# An antibody Fv against a Micrarchaeota DUF4258 protein

The target was a DUF4258 domain-containing protein from a Micrarchaeota archaeon.

Target sequence: MRLSKGELELVFSLHAVFRAEERGIDGRTLKAVVATGSFEKFGKNGLKIVKQTRDGRIVLVCRFLKPGLVKILTVEKAD

Starting Fv, with each chain numbered sequentially (H: marks heavy-chain residues, L: light-chain residues, and target residues have no prefix): VH: QVQLVQSGAEVKKPGASVKVSCKASGYTVTNFIMHWVRQAPGQGLEWIGKIAVGDGKTHFNQKFEDRATLTVDRSTSTVYMELSSLRSEDTAVYYCAKEFLDILLYWGQGTTVTVSS VL: DIQMTQSPSSLSASVGDRVTITCRTSGNINNKLAWYQQKPGKAPKLLIYNAKYLLDAVPSRFSGSGSGTDYTLTISSLQPEDFATYYCQHYYSDPYTFGGGTKVEIK

In silico complex, binder last:
Amino acid sequence: MRLSKGELELVFSLHAVFRAEERGIDGRTLKAVVATGSFEKFGKNGLKIVKQTRDGRIVLVCRFLKPGLVKILTVEKAD
Amino acid sequence: QVQLVQSGAEVKKPGASVKVSCKASGYTVTNFIMHWVRQAPGQGLEWIGKIAVGDGKTHFNQKFEDRATLTVDRSTSTVYMELSSLRSEDTAVYYCAKEFLDILLYWGQGTTVTVSS
Amino acid sequence: DIQMTQSPSSLSASVGDRVTITCRTSGNINNKLAWYQQKPGKAPKLLIYNAKYLLDAVPSRFSGSGSGTDYTLTISSLQPEDFATYYCQHYYSDPYTFGGGTKVEIK
Repeated sequence: MRLSKGELELVFSLHAVFRAEERGIDGRTLKAVVATGSFEKFGKNGLKIVKQTRDGRIVLVCRFLKPGLVKILTVEKAD
Repeated sequence: QVQLVQSGAEVKKPGASVKVSCKASGYTVTNFIMHWVRQAPGQGLEWIGKIAVGDGKTHFNQKFEDRATLTVDRSTSTVYMELSSLRSEDTAVYYCAKEFLDILLYWGQGTTVTVSS
Repeated sequence: DIQMTQSPSSLSASVGDRVTITCRTSGNINNKLAWYQQKPGKAPKLLIYNAKYLLDAVPSRFSGSGSGTDYTLTISSLQPEDFATYYCQHYYSDPYTFGGGTKVEIK
């Protein structure tokens, strides 16, 4: 998946998929979060992608595997 | 974990219709896309189409567009595939598959449909 | 519609062999390609997405490569549980289409 914001390539863990499914976050919503969400770096290779939606605040917790390649480790949603 | 449970095997006569259900359970989203794929005996996989549960929008393989209908019951998270004007070549295992980011990640156990005189 | 030409249609191999399966597409699919493993009586199981990324828990002996119209699945050291039929599939555009499958059998 290539995204307009910085041409990041995304991969995902099964845990992240499971957490997204648990929280009712569909693929269209995930694409929107990556495309328009705020990037918040943390630690050395950590990345959070954050978007406020009508149904809550969605946070993708990610890690850079290398420049341009990001792995989504988990998905959080808060009301 | 998401689970897809399909309805049981069906035996039909040529000219009849069949309706196969696929219930999504576990930690299920209310807005998802369900695909349908079939596999005739000893053959490969053939994509039938998909339905977006959120708005009911469908897309079909042209081969099936005139005979296939996809519907959803959002209250039970169940998607239905109906195939009309059945012929013997429609004998196959029919799978539902739930996508994640365009990828067919979760698959139902399959429903055998046998069309015979 | 994008056609998927998978080869070989079948092969015989021994435990420990390196196995290579190819998939050619009739148009550029921009790495929107998945590989599935299917055992008799079971639904297909996703192994690789976006041409080269292994799903979690898929053994590292599986790898995917390629770009554009030419894609490859490799099993570096075949194990007894790897005897199955393998399918490539694109999700670049509707309709999704599958390769014809490659049956990997014990020699």

All structures and effects on binding here were computed, not measured, and reflect how a structure prediction model judged each interface.

## CDR-H3 and its surroundings

Candidate 1, H:Phe100Leu, was predicted to bind more tightly than the starting design. In CDR-H3, the phenylalanine had rested against Phe12, Val17 and Leu30. The pose shifted, and the leucine lay against Leu14, Val17, Phe18 and Glu21 on a target helix. H:Tyr27 gained a hydrogen bond to Glu21, H:Val2 reached Phe18 and H:Leu101 reached Val17, while H:Val29 left Gly24 and Ile25 and H:Ile103 left Phe12. A smaller, still hydrophobic side chain probably let the Fv sit better on this helix. This became the running best.

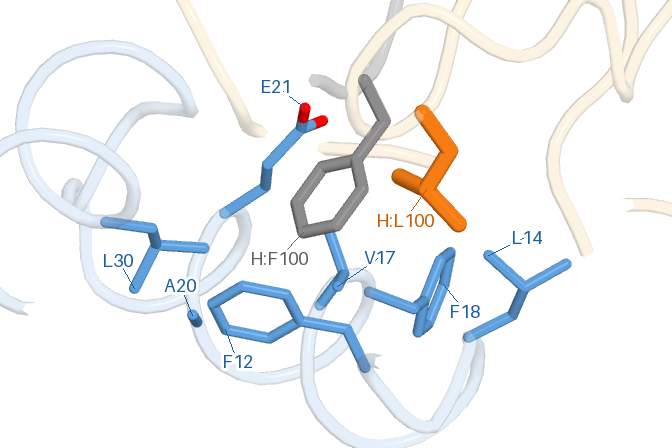
H:Phe100Leu with the old side chain gray, the new one orange and target residues blue, including Phe12, Leu14, Val17, Phe18, Glu21 and Leu30. These views use one predicted model apiece and draw its polar contacts as dashes; the text follows the consensus of the predictions, so the two can differ.

Candidate 2, L:Tyr49Ile, brought a large predicted loss. This framework tyrosine had hydrogen-bonded to the Phe12 backbone and leaned on Leu14. The variant could not be placed reliably, but isoleucine is shorter and has no hydroxyl, so the missing bond is a plausible cause.

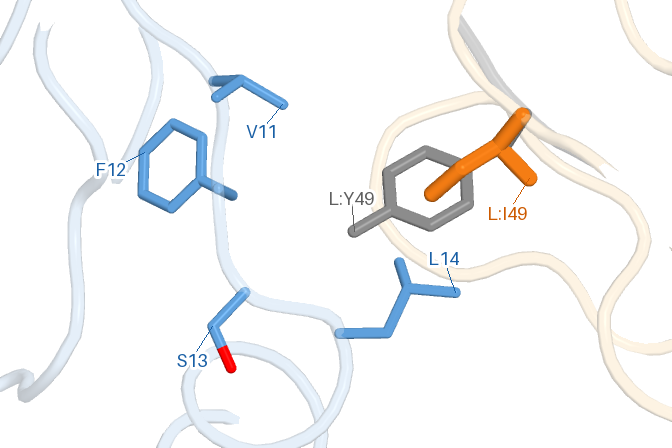
L:Tyr49Ile overlaid on the earlier pose, beside Val11, Phe12, Ser13 and Leu14.

With H:Leu100Lys, candidate 3 was predicted to bind far worse. The leucine's contacts with Leu14, Val17, Phe18 and Glu21 gave way to an uncertain pose. Even with Glu21 nearby, a charged side chain seemed poorly suited to this mostly nonpolar patch.

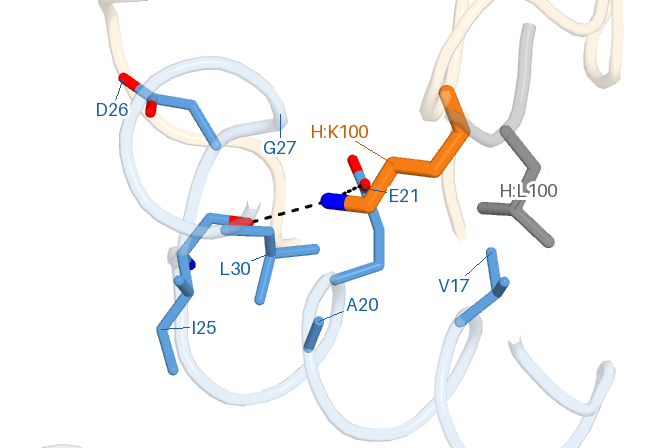
H:Leu100Lys near Val17, Ala20, Glu21 and Leu30.

Candidate 4 combined H:Tyr27Lys/H:Val29Gln in CDR-H1, and the modelled interface deteriorated sharply. The tyrosine had touched Phe18 and hydrogen-bonded to Glu21, while the valine had rested on Glu21. No dependable pose emerged, and this pair alone could not show which swap was responsible.

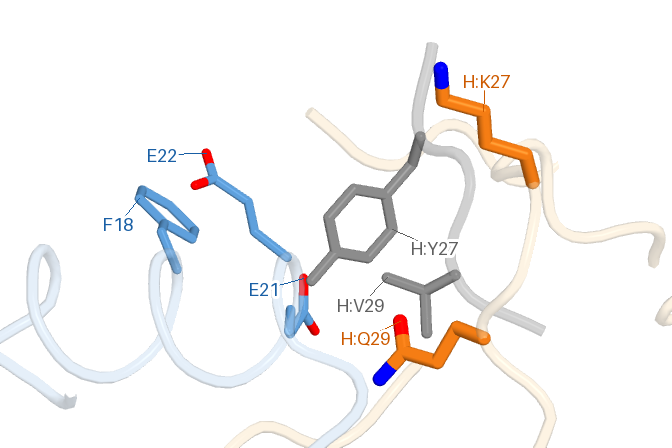
H:Tyr27Lys/H:Val29Gln with Phe18, Glu21 and Glu22.

Candidate 5, H:Leu100Gln/H:Leu101Ile/H:Ile103Asn/L:Tyr49Trp, was far inferior by the score. Besides altering H:Leu100 and L:Tyr49, it replaced the leucine spanning Phe12, Val17, Gly27 and Lys31 and the isoleucine on Leu14. The binding mode became uncertain. Polar amides on a greasy surface, a reshaped side chain at H:101 and the loss of the tyrosine hydroxyl could all have contributed.

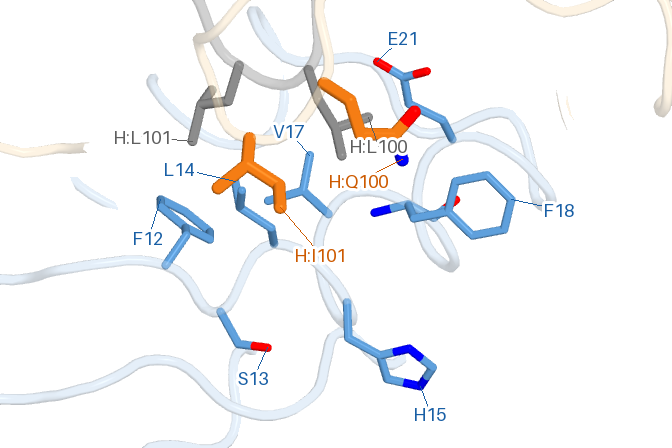
H:Leu100Gln/H:Leu101Ile overlaid on the earlier pose, near Phe12, Leu14, Val17, Phe18 and Glu21.

Candidate 6, H:Asp102Asn, was predicted to bind much more weakly. The CDR-H3 aspartate had formed a salt bridge with Lys31. The asparagine made no lasting contact, and the Fv adopted a different pose. Since the two side chains are nearly the same shape, the negative charge probably helped hold the loop in position.

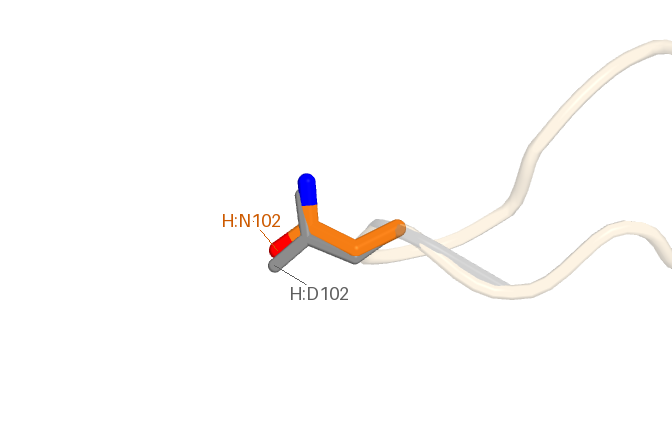
H:Asp102Asn with the old binder overlaid on the new pose and no target residue close enough to draw.

## The rim, the light chain and the helix face

Candidate 7, H:Val29Gln/H:Leu105Ile/L:Tyr53Val/L:Leu55Ile, gave a predicted gain. Each new residue kept its predecessor's partner: H:Gln29 lay on Glu21, L:Val53 on Val11, and H:Ile105 and L:Ile55 only grazed Leu14. Elsewhere, L:Lys52 in CDR-L2 formed a salt bridge with Glu9, and H:Leu100 lost touch with Glu21. The new bridge may explain the gain, though no single swap could be credited. All four were carried into the running best.

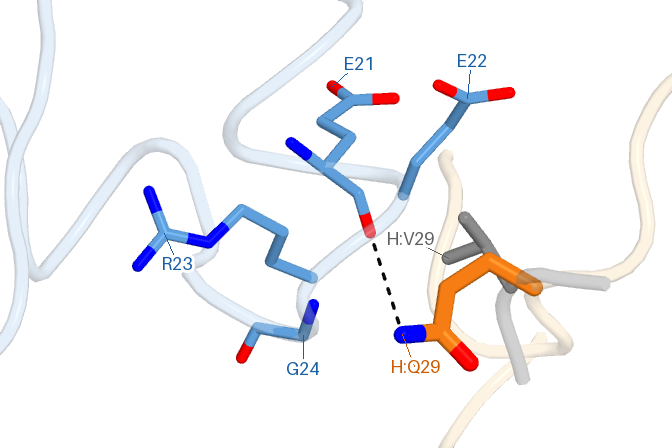
H:Val29Gln beside Glu21, Glu22, Arg23 and Gly24.

For candidate 8, H:Leu100Thr/L:Asn31Lys, the predicted loss was large. The leucine had covered Leu14, Val17 and Phe18, and the CDR-L1 asparagine had hydrogen-bonded to Glu9. Lysine might in principle pair with that glutamate, but no trustworthy pose appeared. The short, polar threonine may have covered the helix poorly, although the swaps were not tested separately.

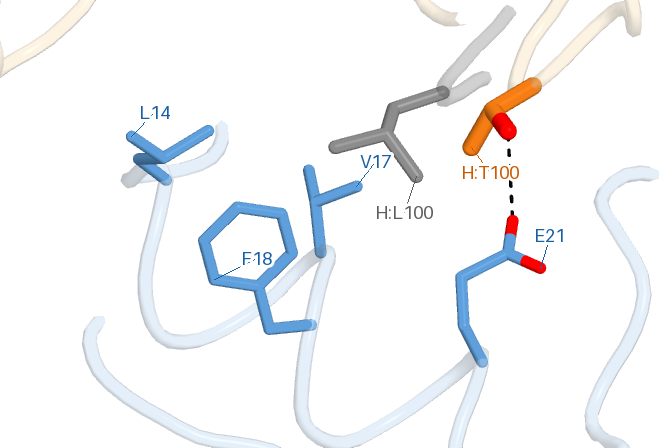
H:Leu100Thr with Leu14, Val17, Phe18 and Glu21.

Candidate 9 carried H:Leu100Arg/L:Tyr49Val and was predicted to bind far worse. It put a charge where leucine had met the nonpolar helix face, and removed the tyrosine that had touched Val11 and Leu14 and bonded to the Phe12 backbone. Either change could account for the unsettled pose.

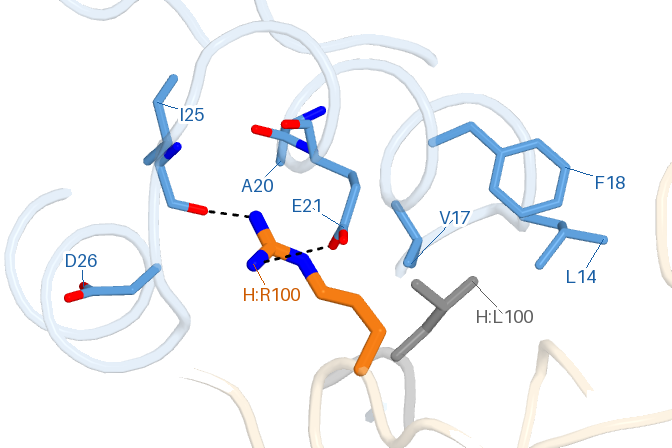
H:Leu100Arg near Leu14, Val17, Phe18, Glu21 and Asp26.

Candidate 10 was H:Tyr27Lys alone, and the modelled interface deteriorated severely. The variant had no well-defined pose. A possible attraction to Glu21 apparently could not replace a ring on Phe18 combined with a hydrogen bond to that glutamate. This also made the lysine the likelier culprit in candidate 4.

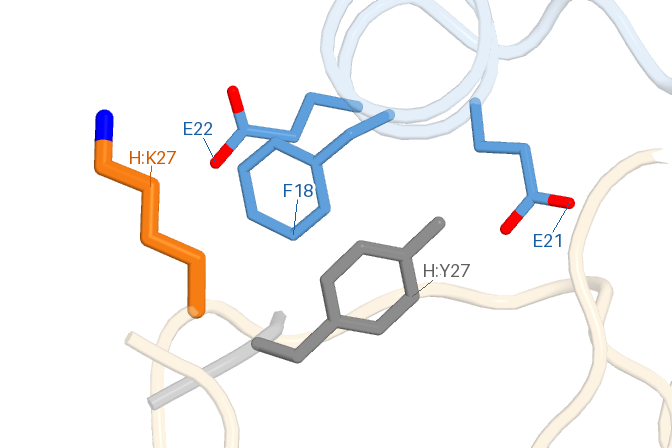
H:Tyr27Lys overlaid on the earlier pose, with Phe18, Glu21 and Glu22.

H:Phe32Thr/L:Tyr49Val made candidate 11 far inferior by the score. The CDR-H1 phenylalanine had only brushed Glu21, whereas the tyrosine had engaged Val11, Leu14 and the Phe12 backbone. The Fv could not be positioned with confidence. Losing the tyrosine was the more obvious suspect, given candidate 2, but the phenylalanine may also have supported the loops.

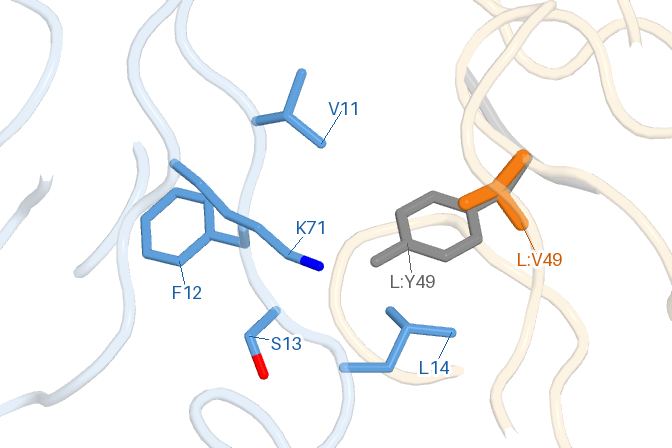
L:Tyr49Val overlaid on the earlier pose, near Val11, Phe12, Ser13, Leu14 and Lys71.

Candidate 12, H:Tyr27Asp/H:Tyr106Asn, was predicted to bind much more weakly. Both tyrosines, one in CDR-H1 and one in CDR-H3, had rested on Phe18, and H:Tyr27 had also bonded to Glu21. The resulting pose was unreliable. Small polar residues would probably leave Phe18 less covered, and the aspartate could be repelled by Glu21 and Glu22.

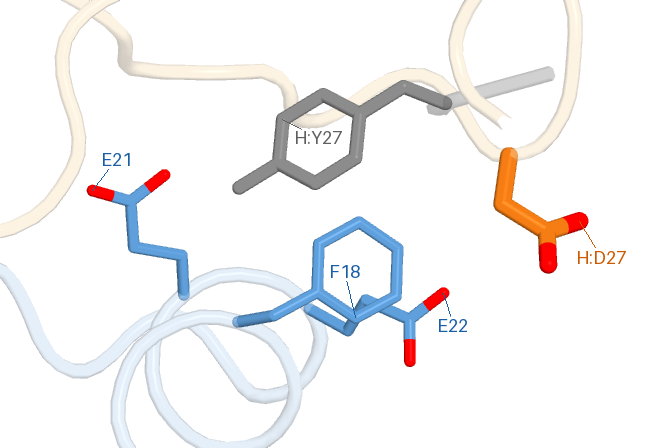
H:Tyr27Asp overlaid on the earlier pose, beside Phe18, Glu21 and Glu22.

## The base of CDR-H3 and neighboring loops

A large predicted loss followed H:Lys98Arg/H:Ile103Val/H:Ile105Phe/H:Tyr106Gln in candidate 13. The lysine had formed a salt bridge with Glu21, H:Ile103 had touched Leu14, H:Ile105 had skimmed it, and the tyrosine had met Phe18. No convincing pose remained. Arginine kept the charge but changed its geometry, phenylalanine added bulk and glutamine removed a ring, and their effects could not be separated.

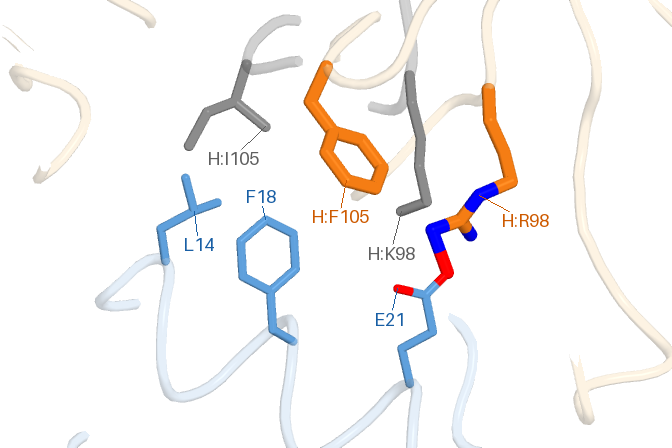
H:Lys98Arg/H:Ile105Phe with Leu14, Phe18 and Glu21.

Candidate 14, H:Glu99Asn/H:Leu100Tyr, was predicted to bind far worse. The glutamate's faint contact with Glu21 disappeared. In a shifted pose, the tyrosine left Leu14 and Phe18, lay against Val17, Glu21, Asp26, Gly27 and Leu30, and hydrogen-bonded to the Ile25 backbone. H:Val2 moved to Glu21 and H:Gln29 reached Gly24 and Asp26, but H:Val2 and H:Tyr27 both lost Phe18, and H:Leu101 lost Val17. The ring may have drawn the Fv away from Phe18, at a cost the new contacts did not repay.

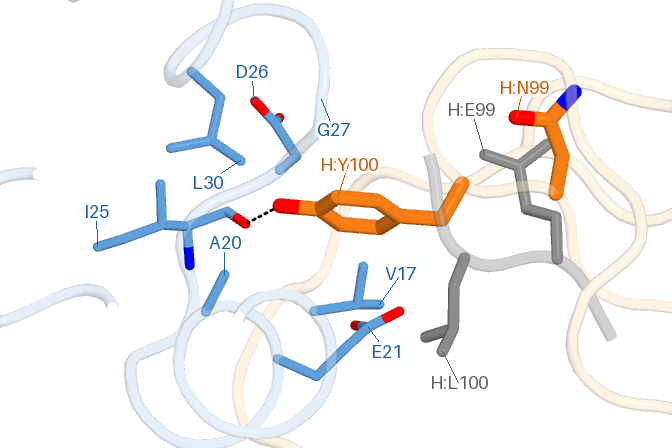
H:Glu99Asn/H:Leu100Tyr near Val17, Glu21, Ile25, Asp26, Gly27 and Leu30.

With H:Ile105Val/L:Ile55Thr in candidate 15, the modelled interface improved. The isoleucine at H:105 had hardly reached Leu14, yet the smaller valine packed against it. L:Thr55 in CDR-L2 still only grazed Leu14, and H:Ile103 lost its contact there. Trimming these side chains may have let Leu14 settle more comfortably, though the contacts explain the gain only partly and neither swap was isolated. Both joined the running best.

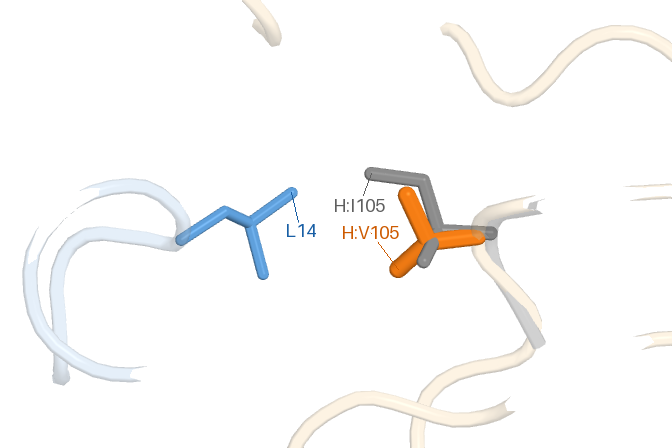
H:Ile105Val next to Leu14.

Candidate 16, H:Lys98Met/H:Leu100Asn/H:Val105Tyr/L:Lys52Leu, was far inferior by the score. The swaps removed the lysines that had paired with Glu21 and Glu9, put an amide on the nonpolar helix face, and placed a bulky ring where valine had met Leu14. Any of these could explain why no firm pose was found.

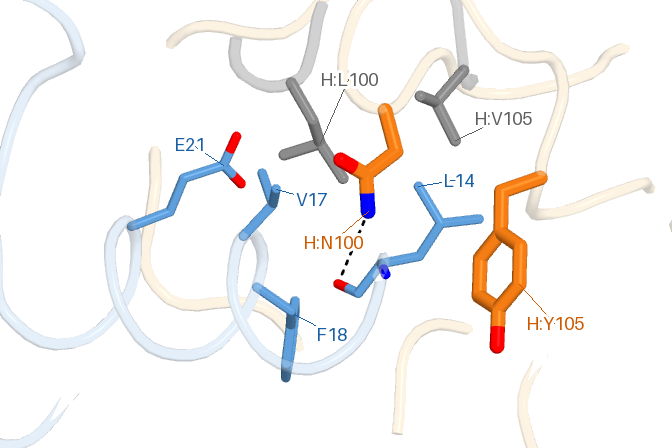
H:Leu100Asn/H:Val105Tyr with Leu14, Val17, Phe18 and Glu21.

Candidate 17, H:Asn31Ser, left predicted binding essentially unchanged. The CDR-H1 asparagine had made only a glancing contact with Asp26, and the serine made no persistent one. H:Gln29 picked up a hydrogen bond to the Glu22 backbone, with no evident net benefit. The position appeared peripheral, and the running best kept its asparagine.

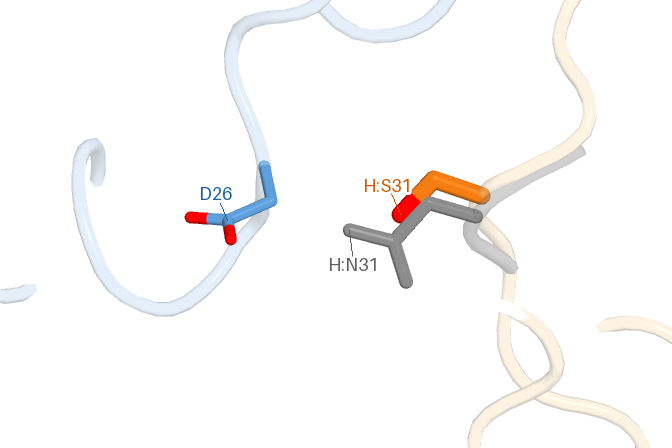
H:Asn31Ser near Asp26.

Candidate 18, H:Thr28Leu/H:Gly56Asp/H:Leu100Phe/L:Asn30Tyr, was predicted to bind much more weakly. Where the threonine had brushed Glu22, H:Leu28 packed on it and made a backbone-to-backbone hydrogen bond with Glu21. H:56 stayed out of contact, and L:30, previously out of contact too, just reached Arg2. The pose shifted, with H:Phe100 on Val17, Ala20, Glu21 and Leu30, away from Leu14 and Phe18. H:Gln29 reached Asp26 and the Ile25 backbone, but H:Val2 traded Phe18 for Glu21, H:Leu101 lost Val17 and H:Val105 lost Leu14. This resembled candidate 1 in reverse, which pointed to the phenylalanine without excluding the other swaps.

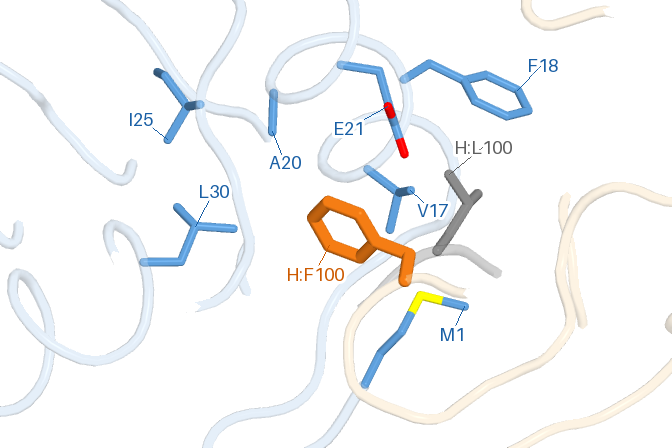
H:Leu100Phe among Val17, Phe18, Ala20, Glu21, Ile25 and Leu30.

## The whole interface

The best design overall was candidate 15, which differed from the start by H:Val29Gln/H:Phe100Leu/H:Leu105Val/L:Tyr53Val/L:Leu55Thr. It was predicted to bind far better than the starting Fv, with a confidently modelled interface.

Final sequence: VH: QVQLVQSGAEVKKPGASVKVSCKASGYTQTNFIMHWVRQAPGQGLEWIGKIAVGDGKTHFNQKFEDRATLTVDRSTSTVYMELSSLRSEDTAVYYCAKELLDILVYWGQGTTVTVSS VL: DIQMTQSPSSLSASVGDRVTITCRTSGNINNKLAWYQQKPGKAPKLLIYNAKVLTDAVPSRFSGSGSGTDYTLTISSLQPEDFATYYCQHYYSDPYTFGGGTKVEIK

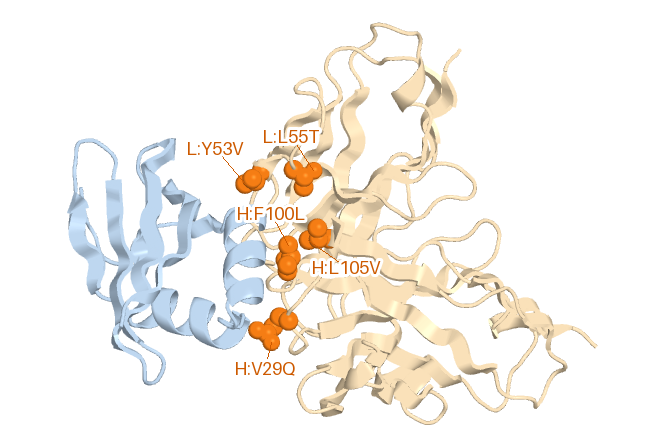
The final complex, with the target pale blue, the binder pale orange and the side chains that differ from the start as orange spheres.

The predictions favored hydrophobic cover for the helix face formed by Leu14, Val17 and Phe18. Leucine at H:100 was central: it outperformed phenylalanine and lysine in direct comparisons, and every combination that replaced it fared much worse. Around it, H:Leu101 spanned Phe12, Val17, Gly27 and Lys31, H:Val2 and H:Tyr106 met Phe18, and the compact H:Val105 met Leu14.

They also favored matched partners for the charges around that face. Lys31 called for the negative charge of H:Asp102. Glu21 took a salt bridge from H:Lys98 and a hydrogen bond from H:Tyr27, which lysine could not replace. Along the target strand, L:Tyr49 packed on Val11 and Leu14 and bonded to the backbone of Phe12 and Leu14, while L:Asn31, L:Asn50 and L:Lys52 engaged Glu9. Support for H:Lys98, H:Leu101, H:Tyr106 and the Glu9 partners was less direct, resting on contacts or combined swaps.

By these predictions, a binder should avoid charged, polar or aromatic residues at H:100, keep the tyrosines at H:27 and L:49, and not neutralize H:Asp102. There appeared to be more freedom at H:29, H:31, L:53 and L:55, and among aliphatic residues at H:105. Extra contacts toward Gly24, Ile25 and Asp26 did not pay when they came with a weaker modelled hold on Leu14 and Phe18.